# Mutations in a minibinder directed at a Flavobacteriales methyltransferase

The surface covered by the binder was a largely helical region of a SAM-dependent methyltransferase from a Flavobacteriales bacterium. It comprised the target's N-terminal helix together with nearby loops and short helical stretches. The binder was a helical miniprotein of 77 residues.

Target sequence, possibly a single domain of the enzyme: MNTLIHFSQYICYYLTARNKHGIHSPFVFQLLTEVIQTKRFYYNRSEKHSALTSRLLSHFKPKSIVEIGNYNLSEKSMIYHQNFQNIKEDLIDFIYIQKATPETLNKALKYMHNDSVLMLNNIHQTKEEWKFLQNHSKLNVSINLFYIGLIFLREQQEEQHFTIRF

Starting binder sequence: DDDEFDEEFDRLFAAPEELREDFEEGADEVHERTKGMSPEDARAEARKKAVAFLRAHADKLGDPALFDLLVRAVKGQ

The predicted pose of the binder on its target:
């Protein structure tokens, strides 16, 4: 039964999802064409999501990362945290959350600057948390890739919410 | 597990590449039809298109009871 709900959600997502056509935000258009969409074939979803994460890191080149609920992003050249405790930095460049909760989202928002990347996994399972972010007055750009969501402040940009074919 | 879902999806839809082309055509059509609509109205149009998509590919599902359940789940989105 949950599998049928999952399929129905995916079908509806895909039919409402856009490609690069009609995207008028230069920021989002560049992100879509250079990072999100690729012609490379992937055997499974985990490989596809890991490759996206790598492309995001290569594109944004963050110097600081908080990774919640996973342990894949640690590198010697970056400041790396596995939780929000004892963070000495005022703000964080890249925040990854495997499965959002109200608590982890509220903490993440405190550490975001205008160019921070908030990357959420499993947003198809955390729809109320995703809605909270989309309705948040300080978060002007959201990109819904069905399983993965990207959130940016981008205070200079009009509030825009995208569902993108991935 | 996510891998199990992807495998089951591929089994239920015997030709994923053909479905992808039809999904993309359908998404373009929904986008054109929903320009200027409220988000609520756009979602309603997408649901209608999703039902039409399922009916056009019902032969790939193989089980009438599964098809009916999936159509009802889509309408609830």
């Amino acid at each position: 039964m949950n599998t049928l709900i999952h399929f129905s959600q995916y079908i509806c997502y895909y039919l409402t999802a856009r490609n690069k056509h009609g995207i008028h935000s230069p920021f989002v258009f560049q992100l879509l064409t250079e990072v999100i969409q690729t012609k490379r074939f992937y055997y499974n979803r985990s490989e596809k999501h890991s490759a996206l994460t790598s492309r995001l890191l290569s594109h944004f080149k963050p110097k600081s990362i908080v990774e919640i609920g996973n342990y894949n992003l640690s590198e010697k050249s970056m400041i790396y945290h596995q939780n929000f405790q004892n963070i000495k930095e005022d703000l964080i460049d890249f925040i990854y959350i495997q499965k959002a909760t109200p608590e982890t989202l509220n903490k993440a928002l405190k550490y975001m600057h205008n160019d921070s990347v908030l990357m959420l996994n499993n947003i198809h399972q955390t729809k109320e948390e995703w809605k909270f972010l989309q309705n948040h007055s300080k978060l002007n750009v959201s990109i819904n890739l069905f399983y993965i969501g990207l959130i940016f402040l981008r205070e200079q940009q009009e509030e825009q919410h995208f569902t993108i074919r991935f | 597990d996510d891998d199990e879902f992807d495998e089951e999806f591929d089994r239920l839809f015997a030709a994923p590449e053909e479905l992808r082309e039809d999904f993309e055509e359908g998404a373009d059509e929904v986008h054109e039809r929903t320009k200027g609509m409220s988000p609520e109205d756009a979602r309603a149009e997408a649901r209608k298109k999703a039902v039409a998509f399922l009916r056009a590919h019902a032969d790939k599902l193989g089980d009438p009871a599964l098809f009916d359940l999936l159509v009802r789940a889509v309408k609830g989105q």

All structures and all gains or losses in binding were computational predictions, and none was checked by experiment. Each candidate was made from the best design so far, the incumbent, and compared with it. Mutations always refer to the binder.

## Candidate 1: E8L + F9Y

With E8L + F9Y, both in helix 1, the modelled interface improved greatly. The starting design could not be placed reliably on the target, whereas binder Leu8 now lay against target Phe7, and binder Tyr9 against target Tyr10. Replacing a carboxylate with a hydrocarbon side chain plausibly suited the aromatic surface, although this comparison could not divide the credit between the mutations. The candidate became the incumbent, and both were carried forward.

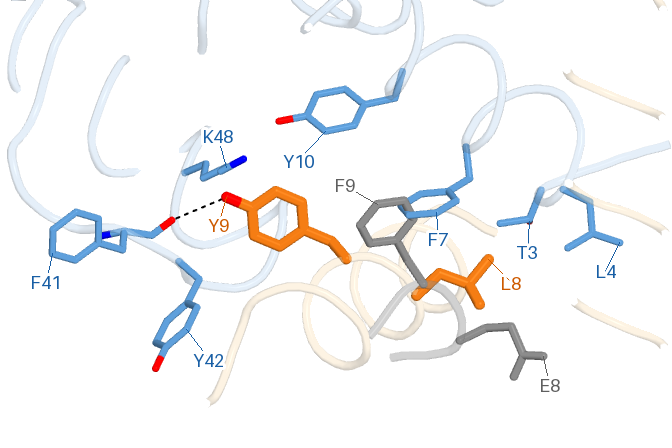
E8L and F9Y near target Phe7, Tyr10 and Lys48, with old side chains in gray, new ones in orange and target residues in blue. The close-ups each come from a single predicted structure, whose polar contacts are dashed; only those that persist from model to model count as bonds in the text.

## Candidate 2: F23W + A73H

The pair F23W + A73H left the modelled interface about as good as before. In helix 2, Trp23 covered the same target residues as the phenylalanine: Ile11, Tyr14 and Leu15. In helix 4, His73 rested on target Leu4 and Ile5, which the alanine had only grazed. Elsewhere, binder Phe13 reached target Tyr14, but binder Leu70 left target Leu4 and binder Gln77 lost its hydrogen bond to the backbone of target Ser8. Gains and losses may have cancelled, and the incumbent stayed.

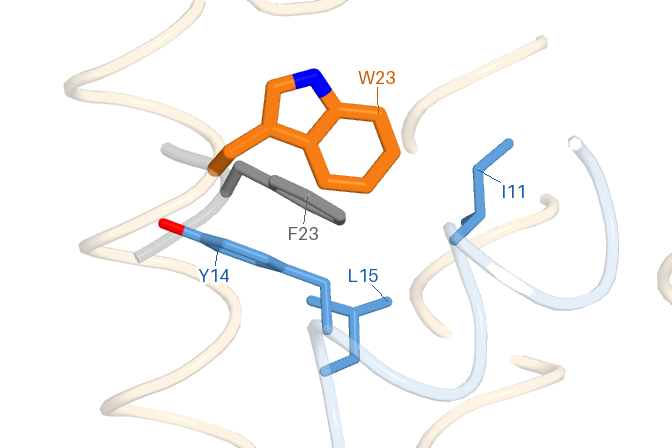
F23W beside target Ile11, Tyr14 and Leu15.

## Candidate 3: E24Q + L54D

The modelled interface deteriorated severely with E24Q + L54D, and no dependable binding mode remained. Glu24 in helix 2 had lain against target Tyr14, hydrogen-bonded to it and formed a salt bridge with target Arg165. Leu54 in helix 3 had contacted target Ile11. Glutamine cannot form that salt bridge, and aspartate puts a charge at a hydrophobic contact, so either mutation could have been responsible. Both were discarded.

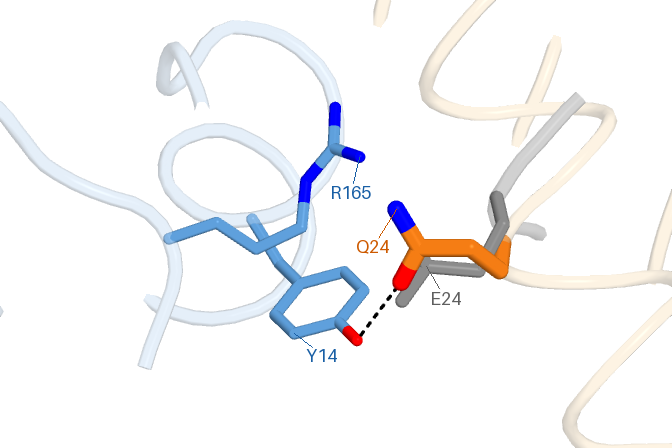
E24Q with target Tyr14 and Arg165.

## Candidate 4: Y9F

Reverting helix 1 by Y9F made the modelled interface deteriorate sharply. Phe9 still met target Tyr10 and also touched target Asn44 and Lys48, while the backbone of binder Ala27 gained a hydrogen bond to target Arg165. These contacts did not explain the loss. Since only a hydroxyl had been removed, that group evidently mattered, perhaps because of the polar neighbours, and Tyr9 was retained. Unlike the starting design, this candidate still had a defined pose, suggesting that Leu8 also contributed.

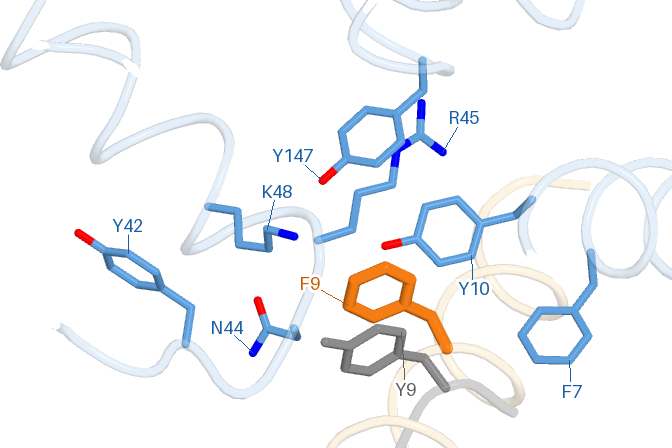
Y9F among target Tyr10, Asn44, Lys48 and Tyr147.

## Candidate 5: D6M + L8M

Two methionines in helix 1, D6M + L8M, caused the modelled interface to deteriorate. Asp6 had brushed target Arg45, and Met6 was similarly marginal, beside target Tyr43 and Asn44. Met8 extended the leucine's contact with target Phe7 to Thr3 and Leu4, and binder Tyr9 also reached Phe7. However, binder Phe5 lost target Phe146, binder Arg20 lost target Phe41, and the hydrogen bond from Gln77 to the target Ser8 backbone disappeared. Local gains may have come at the expense of the overall fit, and neither mutation was kept.

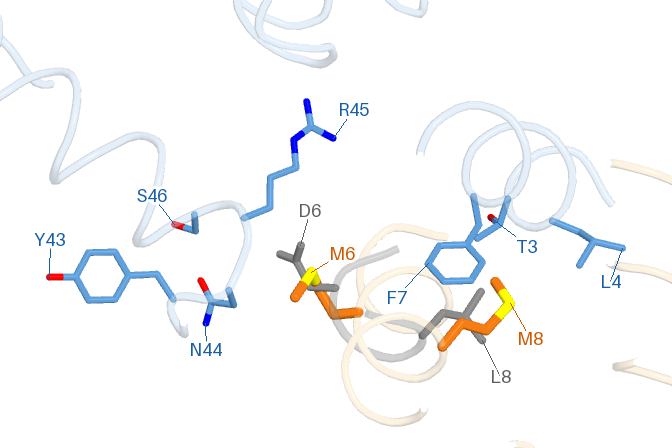
D6M and L8M near target Thr3, Leu4, Phe7, Tyr43, Asn44 and Arg45.

## Candidate 6: A27M

After A27M in helix 2, the modelled interface deteriorated so far that the binder had no trustworthy placement. Ala27 had sat against target Tyr14 and Leu15. Its methyl group probably allowed a close approach between the helices that the longer methionine obstructed, despite being hydrophobic too. The alanine stayed.

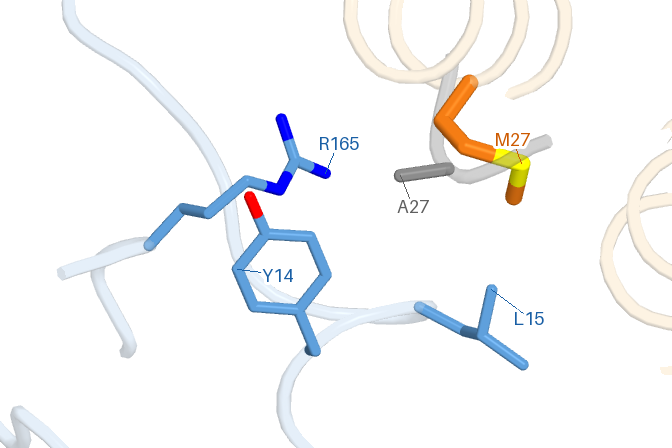
A27M facing target Tyr14, Leu15 and Arg165.

## Candidate 7: F5I + E24T

Combining F5I with E24T brought a large deterioration of the modelled interface and left the pose uncertain. Phe5 in helix 1 had nestled among target His6, Phe7, Tyr10 and Phe146, an aromatic cluster well suited to a flat ring. Threonine at position 24 lacked the charge and reach with which glutamate had engaged target Arg165 and Tyr14. Both residues were also β-branched, which helices tend to disfavor. Their effects could not be separated, and the incumbent was unchanged.

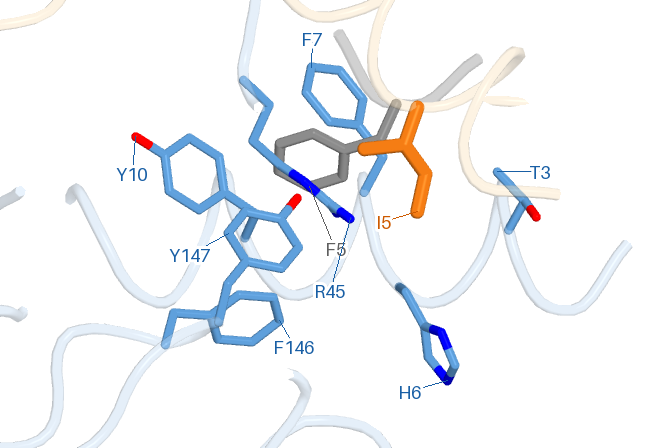
F5I within the group of target His6, Phe7, Tyr10 and Phe146.

## Candidate 8: Q77N

Shortening the C-terminal residue by Q77N made no appreciable difference to the modelled interface. Like the glutamine, Asn77 hydrogen-bonded to target Ser8, including its backbone, and rested on target Gln9. It also touched target Cys12. Either amide appeared able to serve at this chain end, and Gln77 remained in place.

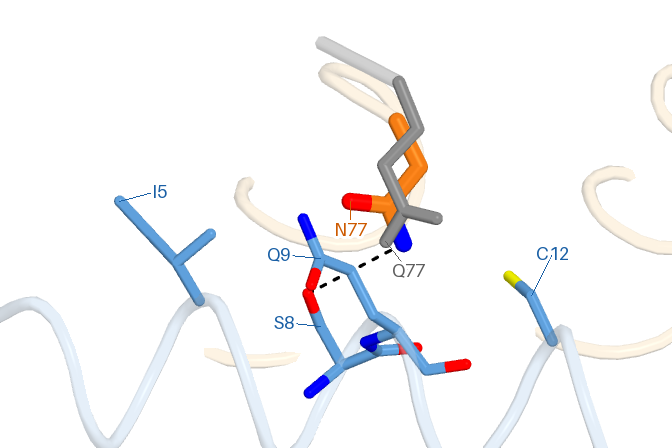
Q77N next to target Ser8, Gln9 and Cys12.

## Candidate 9: F5L

The modelled interface deteriorated with F5L, although the binder kept a defined pose. Leu5 maintained contact with target His6 and Phe7 and picked up Thr3, but no longer reached Tyr10 or Phe146. Leucine is well suited to helices, so the likelier explanation was that a smaller, non-aromatic side chain could not span the target's cluster of rings. Phe5 was preserved.

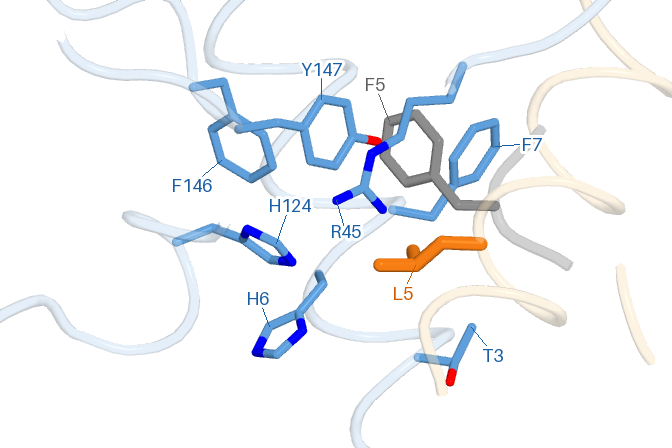
F5L with target Thr3, His6, Phe7 and Phe146.

## Candidate 10: L12E

Introducing L12E into helix 1 made the modelled interface deteriorate drastically, leaving no credible pose. Leu12, a helical turn beyond Leu8, had shared its contact with target Phe7. A carboxylate there would be costly to strip of water and would get little compensation from a phenyl ring, which probably accounted for the result. The mutation was dropped.

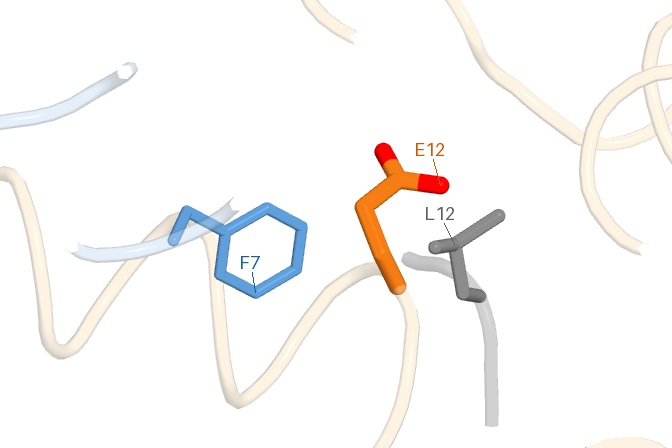
L12E opposite target Phe7.

## Candidate 11: D6N

With D6N, the modelled interface was essentially unchanged. Asn6 settled against target Arg45, which the aspartate had only skimmed, and binder Tyr9 gained contact with target Tyr43. The negative charge at this helix 1 position thus seemed dispensable in the incumbent, but the added contacts brought no clear advantage and Asp6 stayed.

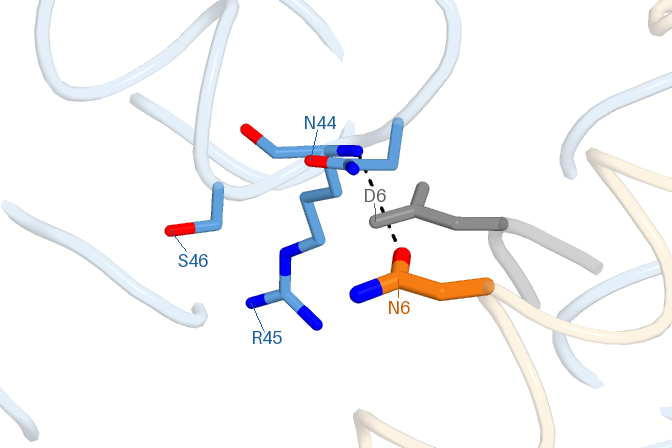
D6N alongside target Asn44, Arg45 and Ser46.

## Candidate 12: D28A

Truncating a helix 2 side chain by D28A led the modelled interface to deteriorate. Asp28 had formed a salt bridge with target Arg165, whereas Ala28 made no persistent contact with the target. The lost charge pairing was the probable cause, implying that binder Glu24 did not fully satisfy the arginine by itself. The aspartate was retained.

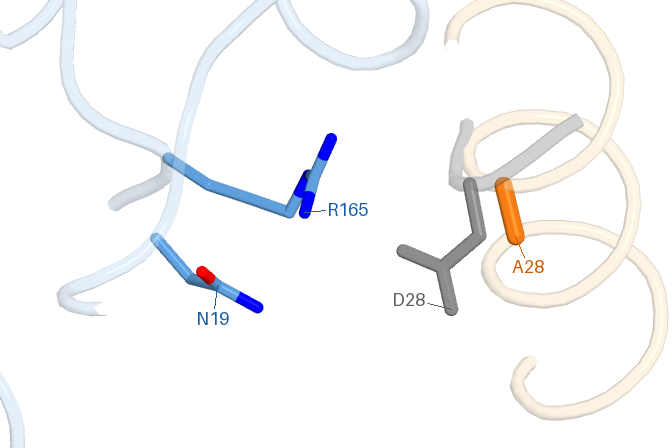
D28A near target Asn19 and Arg165.

## Candidate 13: A46Y

A marked deterioration of the modelled interface followed A46Y in helix 3. Ala46 had lain just within reach of target Cys12, Leu15 and Thr16, while Tyr46 pressed on Thr16 alone. Elsewhere, binder Phe5, Arg20 and Phe23 lost their respective contacts with target Phe146, Phe41 and Ile11. Such scattered losses suggested that the bulky ring had shifted the binder instead of filling a vacancy. The candidate was set aside.

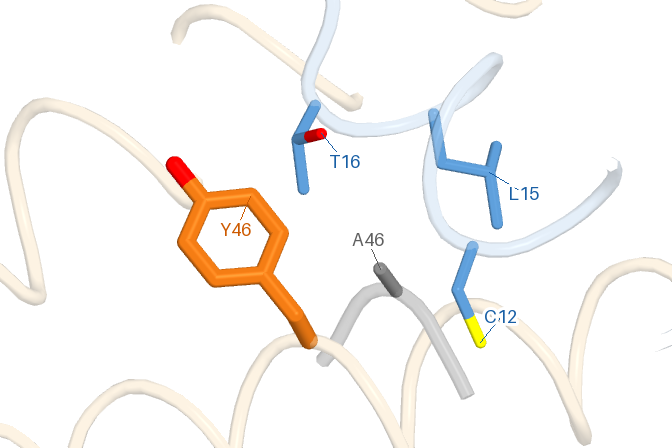
A46Y by target Cys12, Leu15 and Thr16.

## Candidate 14: L8E + A27L

Under L8E + A27L, the modelled interface deteriorated heavily and the binder's position became indeterminate. Glu8 restored the starting charge where leucine had covered target Phe7. Leu27 added bulk against target Tyr14 and Leu15, where methionine had already been poorly tolerated. Either could have sufficed, so this candidate did not independently establish the value of Leu8. Neither mutation was adopted.

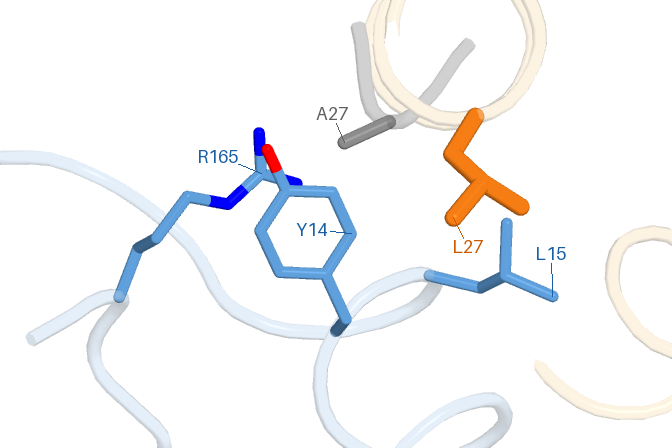
A27L near target Tyr14, Leu15 and Arg165.

## Candidate 15: A73P

The mutation A73P caused the modelled interface to deteriorate profoundly, with no reliable pose remaining. Ala73 had made only glancing contact with target Leu4, Ile5 and Ser8, and histidine had been accommodated there in candidate 2. The likely problem was therefore the backbone: proline lacks an amide hydrogen and could have distorted helix 4. Ala73 was kept.

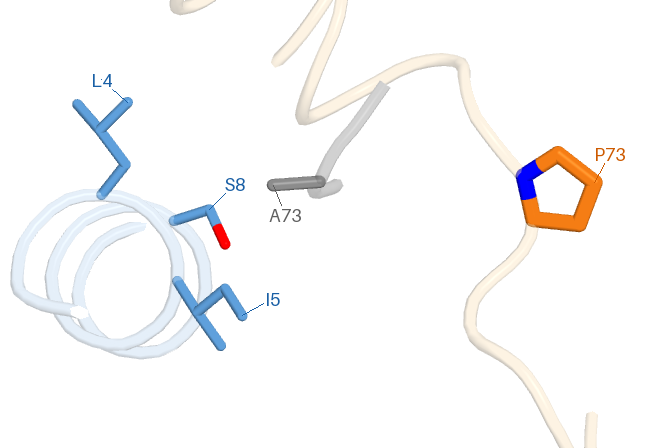
A73P laid onto the earlier design's pose, with target Leu4, Ile5 and Ser8.

## Candidate 16: D6Q

The modelled interface held roughly level with D6Q. In place of the aspartate's faint contact with target Arg45, Gln6 lay against target Tyr43 and hydrogen-bonded to its backbone. Meanwhile, binder Asp2 lost its salt bridge with target Arg45, binder Phe5 lost target Phe146, and binder Leu70 lost target Phe7. The new hydrogen bond may merely have offset these losses, and the incumbent stood.

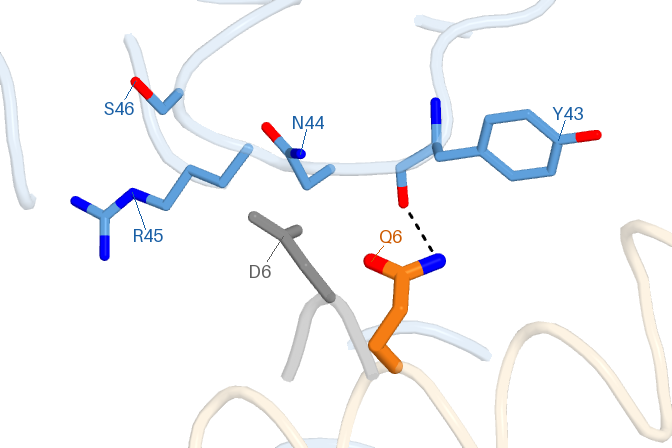
D6Q beside target Tyr43, Asn44 and Arg45.

## Candidate 17: F23L

With F23L in helix 2, the modelled interface improved. Leu23 kept the phenylalanine's contacts with target Tyr14 and Leu15 but gave up Ile11. In helix 1, Tyr9, Asp10 and Leu12 gained contacts with target Arg45, Asn44 and Tyr10, respectively. Binder Glu4 no longer nestled against target Thr3, and Gln77 lost its hydrogen bond to the target Ser8 backbone. The smaller side chain may have let helix 1 seat more favorably, an inference compatible with the lack of gain from the tryptophan-containing candidate. This design became the incumbent.

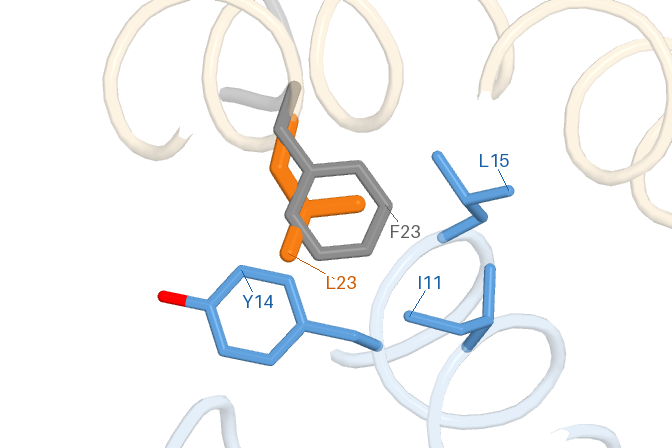
F23L against target Ile11, Tyr14 and Leu15.

## The final design: E8L + F9Y + F23L

The best design overall carried E8L + F9Y + F23L. Its modelled interface was greatly improved over the start and was predicted with confidence.

Final binder sequence: DDDEFDELYDRLFAAPEELREDLEEGADEVHERTKGMSPEDARAEARKKAVAFLRAHADKLGDPALFDLLVRAVKGQ

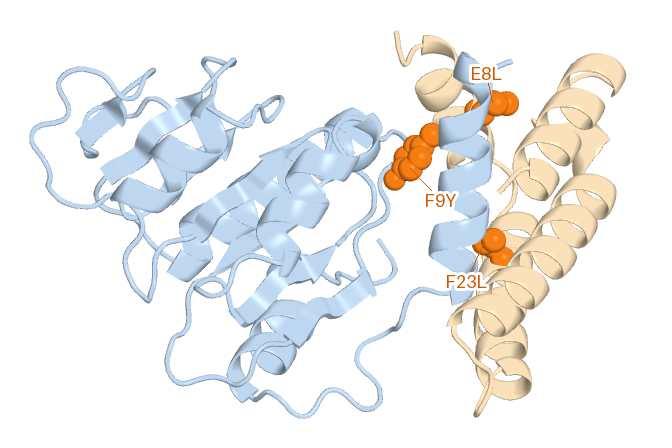
The final complex, with the target in pale blue, the binder in pale orange and side chains differing from the start as orange spheres.

## What the predictions favored at this target

The predictions favored a hydrophobic face on binder helix 1, laid over target Phe7 and Tyr10. Position 5 did best with phenylalanine, which reached into the target's aromatic cluster, and leucines suited positions 8 and 12. Tyrosine was strongly preferred to phenylalanine at position 9. In the final model it hydrogen-bonded to target Lys48 and Tyr147, a plausible reason for that preference.

On helix 2, the favored arrangement was leucine at position 23 and a small alanine at 27, against the target's Tyr14 and Leu15 patch, with Glu24 and Asp28 paired with target Arg165. Asp28 was tested alone, while Glu24 was changed only alongside other mutations. Helix 4 added hydrophobic contacts from Leu66, Leu69 and Leu70 to target Leu4. Binder Asp2 and Asp6 formed salt bridges with target Arg45 in the final model, although neutral amides had been tolerated at position 6, as had asparagine at 77.

The predictions argued against charge facing target Phe7, added bulk at binder positions 27 and 46, removal of the acids near target Arg165, and proline within helix 4. They rewarded side chains that suited the fit of the whole binder, and extra contacts at a mutated position were no guarantee of a better modelled interface.